Student: What are we starting from?

Tutor: A nanobody against an HMA domain-containing protein from Methyloversatilis. Nothing here is measured: every structure and every effect on binding is a model's prediction.

Student: The target reads: MNGPLPADVSGGTAETVVHSRIRIVGLNCPKCVVGLQATLEALPGVRQVAIHVEHGDVDVEHLQACDRERLFDAIEQAGYDAV

The starting nanobody reads: QVQLVESGGGSVQAGGSLRLSCAASGYTFSDLNIGWFRQAPGKEREGVAALFPKLDLTYYADSVKGRFTVSLDNAKNTVYLQMNSLKPEDTALYYCAAYLNRYIYNPRSSAFDYWGQGTQVTVSA

Folding the sequences together gives this model.
């Protein structure tokens, strides 16, 4: 049995809530986290943002429709490198 | 466990001032992230101000910037919310809240693990 479940196929794309952890290079300014957090929250499909300042990690709860590429683009537009 | 107790609520005329206090037991506030939230009847709870001592950051909602000030008195282990130029729309139940991950910046209510019972602020026209 390798057939897909219809609900998994139909429901697992744009509306699925996912959690991503993204490493940020160049996050050296504590005040900069306020702007970065607000920028990411403004993206459609982003539900929650937490910034782990000590390691430069950003945890994002988001809809799958707001994919990792959109998160990376927003981080880079804010002036940081995402890895 | 962190226990939080708010005080200082009450009734005041528009244009007046109040200072809310939040006392903690179990932890020193300098080791916590602390937030003030409010909820008016029929509305969702919203963030008002927050203090991130280890990050040396504060947060203020746009609706209160320039009127409200959050501060920490380490000697008394007490956080204050000074509310000036109060408006009727500031009427709400005000909560003190905290979370332990002191190097994580997230000013939203979902980040906060510990909550006080709330203190009522009523601003009459």
């Amino acid at each position: 049995m390798n057939g897909p479940l219809p609900a998994d196929v139909s429901g697992g794309t744009a509306e699925t809530v996912v959690h991503s952890r993204i490493r940020i290079v160049g996050l050296n300014c504590p005040k900069c986290v306020v702007g970065l957090q607000a920028t990411l929250e403004a993206l459609p499909g982003v539900r929650q943002v937490a910034i782990h300042v000590e390691h430069g990690d950003v945890d994002v709860e988001h809809l799958q429709a707001c994919d990792r590429e959109r998160l990376f683009d927003a981080i880079e537009q804010a002036g940081y490198d995402a890895v | 466990q962190v226990q939080l107790v708010e005080s200082g609520g009450g009734s005041v005329q528009a244009g007046g001032s109040l200072r809310l206090s939040c006392a903690a037991s179990g932890y020193t506030f300098s080791d916590l992230n602390i937030g003030w939230f409010r909820q008016a009847p029929g509305k969702e709870r919203e963030g008002v101000a927050a203090l991130f001592p280890k990050l040396d950051l504060t947060y203020y909602a746009d609706s209160v910037k320039g009127r409200f000030t959050v501060s920490l008195d380490n000697a008394k282990n007490t956080v204050y919310l000074q509310m000036n130029s109060l408006k009727p729309e500031d009427t709400a139940l005000y909560y003190c809240a905290a979370y332990l991950n002191r190097y994580i910046y997230n000013p939203r209510s979902s980040a906060f693990d510990y909550w006080g019972q709330g203190t009522q602020v009523t601003v009459s026209a």

How does it sit?

Tutor: Numbering sequentially along each chain, the binder's CDR3 runs beside a target strand, with backbone hydrogen bonds from Tyr103 to Val53 and Tyr105 to Ile51. Tyr105, Pro107 and Arg108 also reach a target helix, as do Leu55 and Leu57 of CDR2.

Student: The binder's Tyr105 rests on the target's Val33, Val34 and Gln37, while Asn106 hydrogen-bonds to Val49's backbone and Ser110 to Gln48. What would you anticipate from Y105Q/N106Q/S110D?

Tutor: A predicted decline, with no reliable pose, so the starting design stays. Losing the ring against the valines may matter, but the three swaps can't be separated.

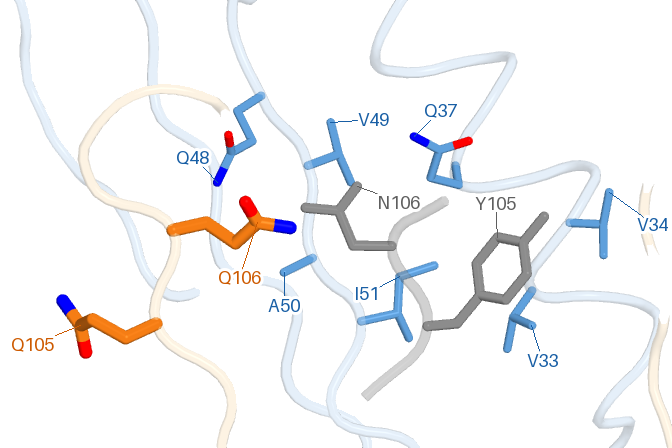
Y105Q/N106Q overlaid on the earlier pose near Val33, Gln37 and Val49, with old side chains gray, new ones orange and target residues blue. Throughout, dashed lines are the polar contacts of just the one model drawn; the discussion ignores those that don't recur across predictions.

Student: The binder's Leu57 touches Pro30, Lys31 and Val34, Tyr105 lies on the helix, and Ser109 has no steady contact. Does L57V/Y105F/S109E leave binding unchanged?

Tutor: No, predicted binding goes up, making this the best design so far. Val57 keeps Pro30 and Lys31, Phe105 adds packing against Ile51, and Glu109 stays free. Dropping the hydroxyl may suit this greasy patch, though no swap is isolated.

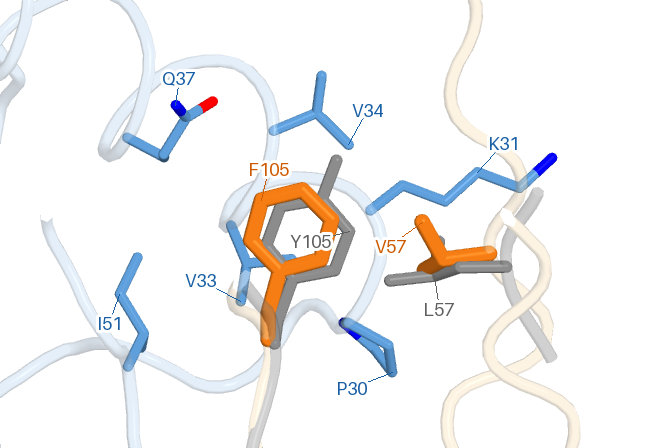
Y105F and L57V beside the target's Pro30, Lys31, Val33, Val34 and Ile51.

Student: That Phe105 covers the target's Val33, Val34, Gln37 and Ile51. Does F105L favor binding or disfavor it?

Tutor: The prediction strongly disfavors it, and Phe105 stays. No dependable pose emerges. Leucine is hydrophobic too, so the patch probably needs the ring's broad, flat surface.

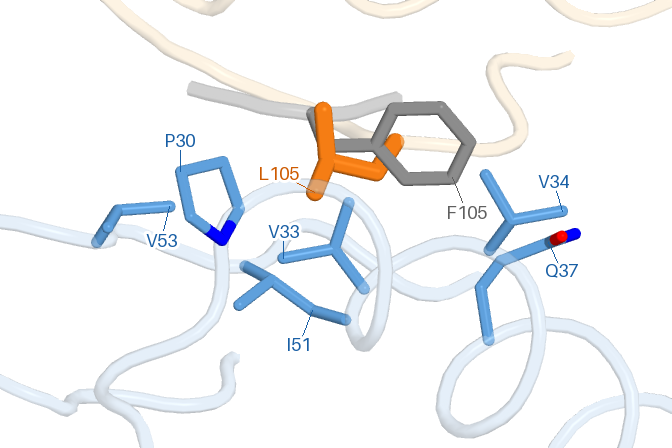
F105L overlaid on the earlier pose, near the target's Val33, Val34, Gln37 and Ile51.

Student: The binder's Arg108 forms a salt bridge with Glu41 and leans on Gln48. Does R108Y improve binding, or is it a liability?

Tutor: It improves predicted binding and is carried forward. Tyr108 hydrogen-bonds to Gln37, Glu41 and Val49's backbone, and lies against Glu41, Gln48 and Val49. A few contacts fade elsewhere, but bridging helix and strand seems worth more than an exposed charge pair.

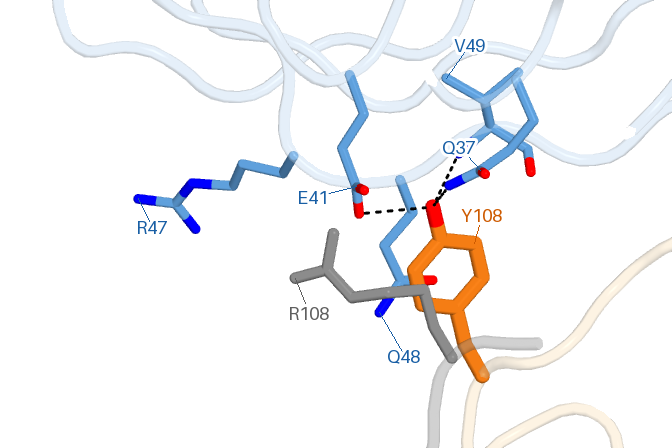
R108Y among the target's Gln37, Glu41, Gln48 and Val49.

Student: The binder's Ile104 rests against His52. Does I104V reduce affinity?

Tutor: No, predicted affinity stays about level, and the swap isn't kept. Valine still reaches His52, so isoleucine's extra carbon appears dispensable.

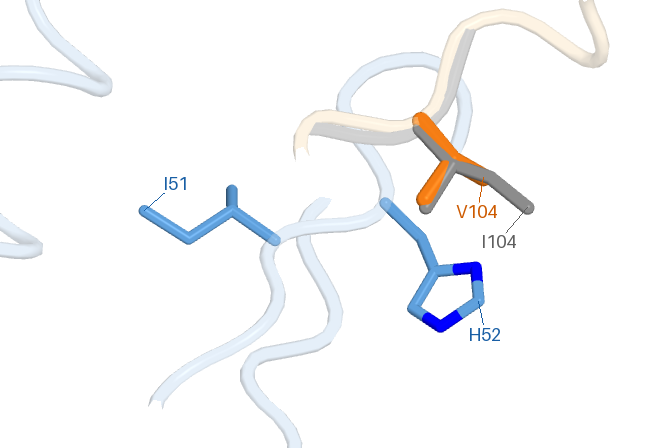
I104V beside the target's Ile51 and His52.

Student: The binder's Val57 now touches Lys31. Against the best design so far, is the V57Q variant tighter or looser?

Tutor: Much looser in the prediction, so valine stays. Gln57 actually touches more, spanning Pro30, Lys31, Val33 and Val34, while the binder's Asp56 loses Lys31 and Tyr108 stops packing against Glu41. Pressing a polar amide onto a largely nonpolar surface may be the cost.

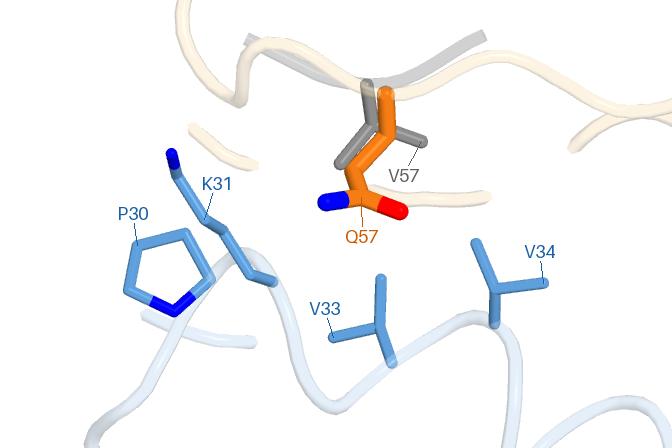
V57Q near the target's Pro30, Lys31, Val33 and Val34.

Student: The binder's Tyr103 holds Val53 backbone to backbone. What would you expect from Y103F?

Tutor: Essentially no predicted change, so tyrosine remains. Phe103 keeps that bond and brushes Glu54, suggesting the hydroxyl contributes little.

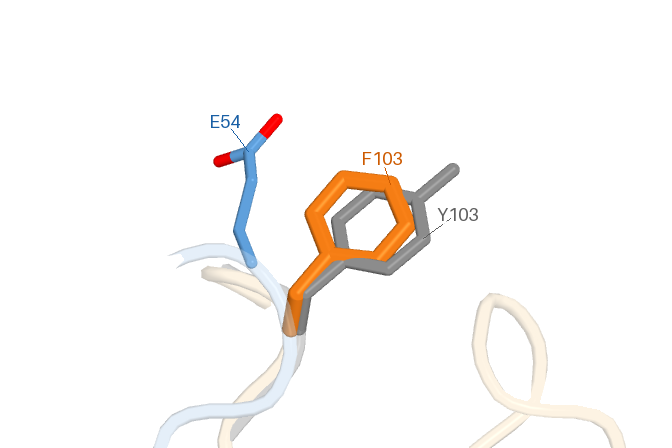
Y103F beside the target's Glu54.

Student: The binder's Ile104 touches His52, Phe105 the valines and Gln37, and Asn106 Ala50. Does I104F/F105Y/N106K leave binding unchanged?

Tutor: No, predicted binding drops sharply, and all three are discarded. The pose becomes uncertain. Tyrosine at 105 was workable in the starting design, so I suspect crowding from its larger neighbors along the strand, without proof.

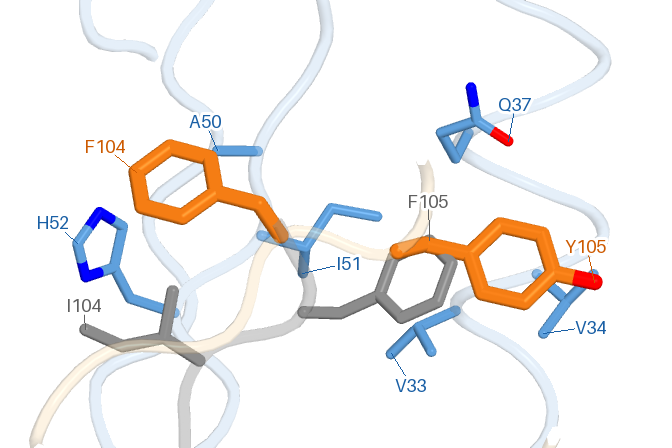
F105Y and I104F overlaid on the earlier pose, near the target's Val33, Val34, Ala50 and His52.

Student: The binder's Phe29, in CDR1, has no steady contact, Phe105 covers the valines, and Tyr108 links helix and strand. Does F29L/F105Y/Y108G favor binding?

Tutor: It heavily disfavors predicted binding and is set aside. There is no trustworthy pose. Glycine removes the side chain behind Tyr108's contacts, a plausible cause, though the other swaps may contribute.

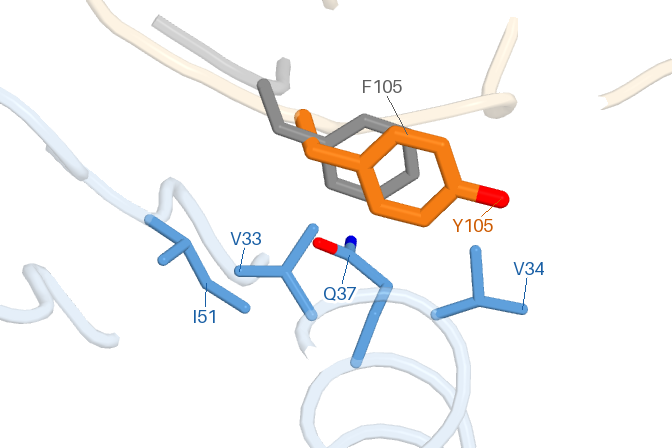
F105Y near the target's Val33, Val34, Gln37 and Ile51.

Student: Back at the binder's Tyr103, bonded to Val53, is Y103S an improvement or a liability?

Tutor: Neither; it is predicted to be about neutral and isn't adopted. Ser103 preserves the backbone bond and touches Glu54. With three side chains faring alike, the backbone apparently does the work.

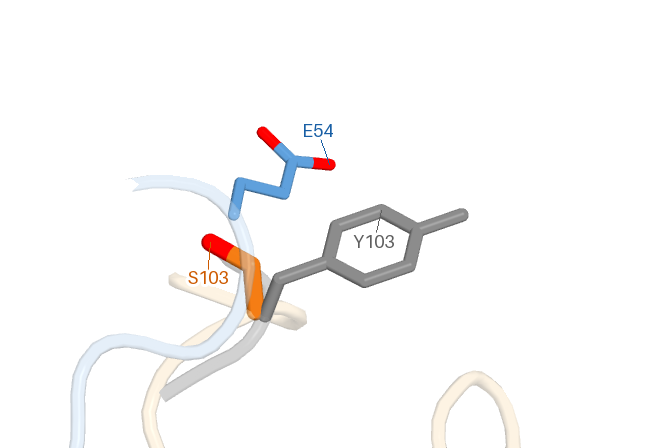
Y103S next to the target's Glu54.

Student: The binder's Asn101, in CDR3, has no lasting contact with the target. Does N101E reduce affinity?

Tutor: No, it raises predicted affinity and joins the best design so far. Glu101 makes no steady contact either, and Asp56 slips off Lys31, so the contacts don't explain the gain.

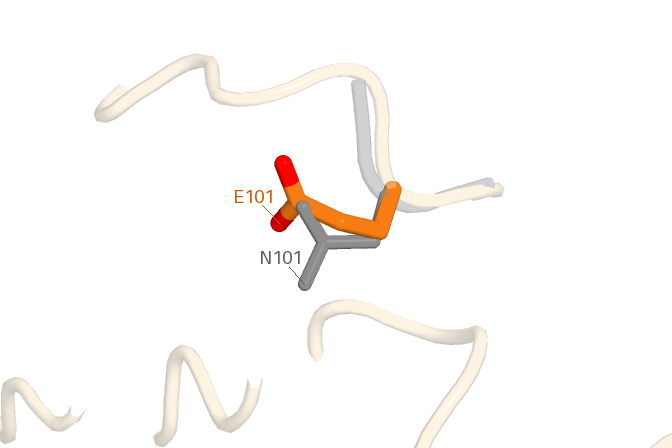
N101E, with no target residue close enough to be drawn.

Student: The binder's Asp56, in CDR2, only grazes Lys31. Is the D56N variant tighter or looser?

Tutor: Looser, as modelled, so aspartate stays. Asn56 still just grazes Lys31, and Leu55 picks up Pro30. The shape is similar, so the likely loss is charge attraction to the lysine, which can act without close contact.

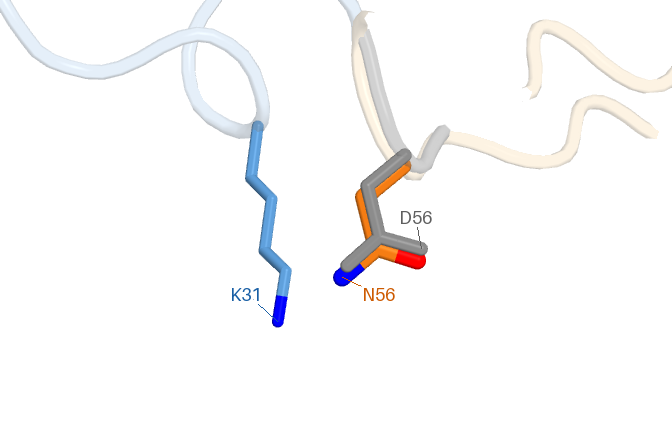
D56N near the target's Lys31.

Student: Here the binder's Val57 touches Lys31 and Val33, Ile104 His52, and Asn106 Ala50. What would you anticipate from V57L/I104W/N106I?

Tutor: A large predicted decline, and none is kept. No convincing pose forms. Leu57 was present at the start, so tryptophan's bulk or the replacement of Asn106 seems likelier to blame, but neither is tested alone.

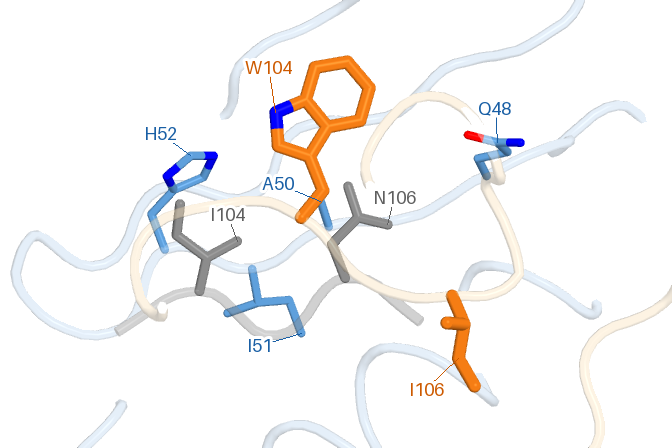
I104W/N106I overlaid on the earlier pose, near the target's Gln48, Ala50, Ile51 and His52.

Student: With Glu101 in place, the binder's Ile104 still meets His52. Does I104V leave binding unchanged this time?

Tutor: Yes, about unchanged in the prediction, and isoleucine remains. Val104 holds the same contact, so either branched side chain seems sufficient.

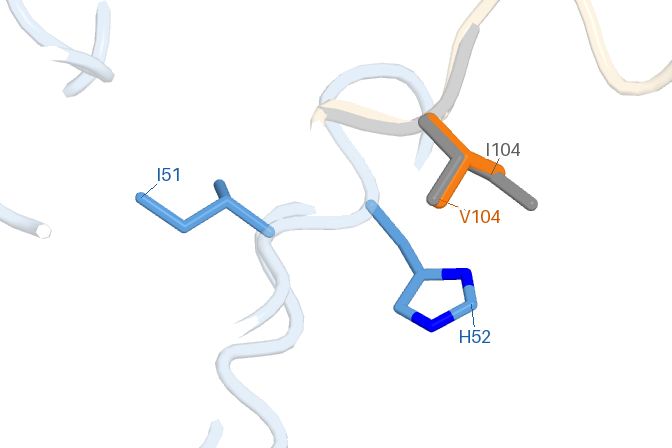
I104V against the target's Ile51 and His52.

Student: The binder's Phe29 and Arg102 lack steady contacts, while Ile104 touches His52. Does F29L/R102P/I104V favor binding or disfavor it?

Tutor: The prediction favors it, and all three carry forward. Leu29 and Pro102 stay clear of the target, and Val104 keeps His52. Elsewhere, Leu55 gains Pro30, Asp56 gains Lys31 and Tyr103 gains Glu54. Since I104V alone was neutral, the other swaps probably matter, perhaps through proline stiffening CDR3.

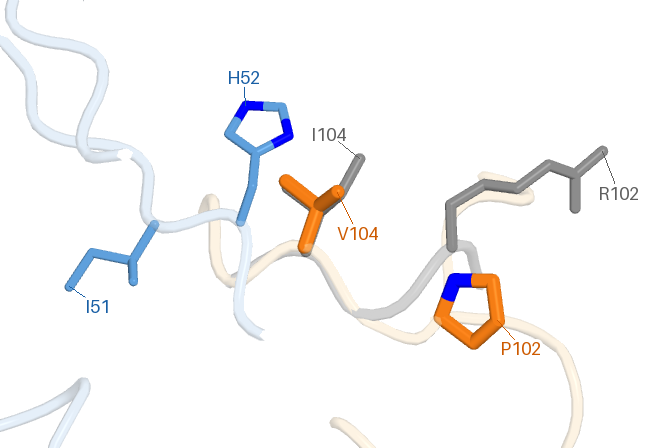
I104V and R102P, with the target's Ile51 and His52.

Student: The binder's Leu55 sits on Pro30 and Val53, Val104 on His52, and Phe105 on Val33, Val34 and Gln37. Is L55I/V104I/F105I an improvement or a liability?

Tutor: A serious predicted liability, so it is dropped. Ile55 and Ile104 keep those contacts. Ile105 retains its backbone bond and touches Val33 and Val53, but gives up Val34 and Gln37, which the binder's Tyr59 now meets. As with F105L, losing the ring is the likeliest cause, though it isn't isolated here.

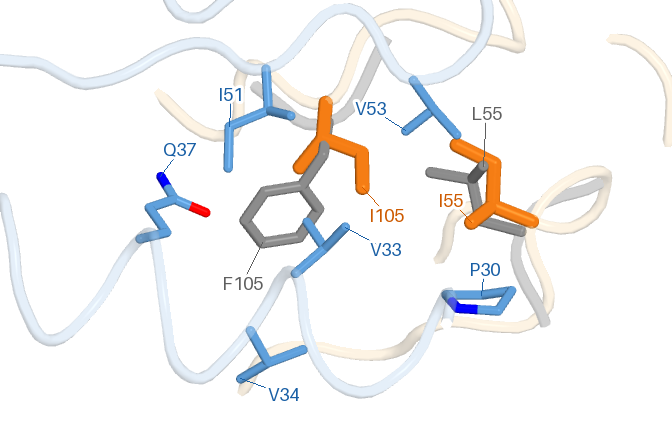
F105I and L55I among the target's Pro30, Val33, Val34, Gln37 and Val53.

Student: The binder's Tyr108 hydrogen-bonds to Gln37, Glu41 and Val49. Does Y108R reduce affinity?

Tutor: Yes, it lowers predicted affinity, so tyrosine stays. Arg108 recovers the Glu41 salt bridge and touches Gln48, and its neighbors regain some contacts. However, tyrosine's hydrogen bonds go, as does Asp56's salt bridge with Lys31. The swap in both directions suggests tyrosine fits this junction better.

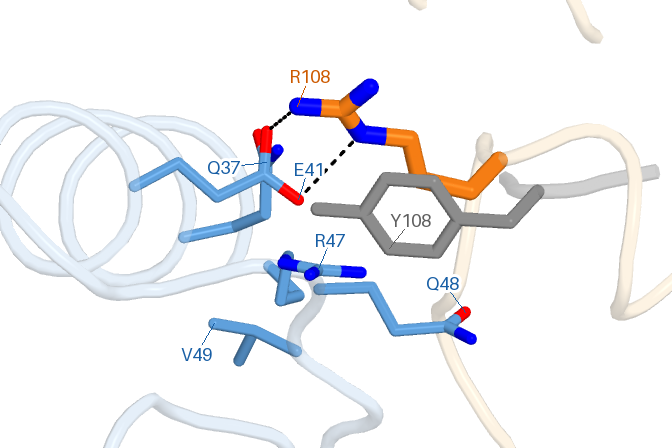
Y108R near the target's Gln37, Glu41, Gln48 and Val49.

Student: Which design comes out best overall?

Tutor: The one carrying F29L/L57V/N101E/R102P/I104V/Y105F/R108Y/S109E. It is predicted to bind far better than the start, with a confidently modelled interface.

Its sequence is: QVQLVESGGGSVQAGGSLRLSCAASGYTLSDLNIGWFRQAPGKEREGVAALFPKLDVTYYADSVKGRFTVSLDNAKNTVYLQMNSLKPEDTALYYCAAYLEPYVFNPYESAFDYWGQGTQVTVSA

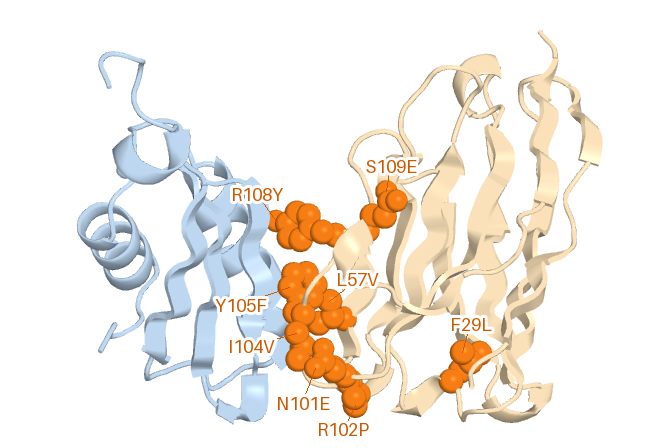
The final complex, with the target pale blue, the binder pale orange and side chains that differ from the start as orange spheres.

Student: So what does this target want from a binder?

Tutor: The predictions favor a CDR3 whose backbone pairs with the target's Val53 and Ile51, anchored by two rings: Phe105 over Val33, Val34 and Gln37, and Tyr108 linking Gln37 and Glu41 to Val49. In CDR2, they favor a negative Asp56 near Lys31 and nonpolar residues at 55 and 57 along the Pro30 to Val34 patch.

Position 103 tolerates tyrosine, phenylalanine or serine, and 104 takes valine or isoleucine against His52. Glu101 helps without touching the target, and Leu29 or Pro102 may too.

They argue against aliphatic residues at 105, arginine at 108, glutamine at 57 and removing the charge at 56. Bulky rings at 104 and replacements for Asn106, which rests on Ala50, also look risky, though they only appear alongside other swaps.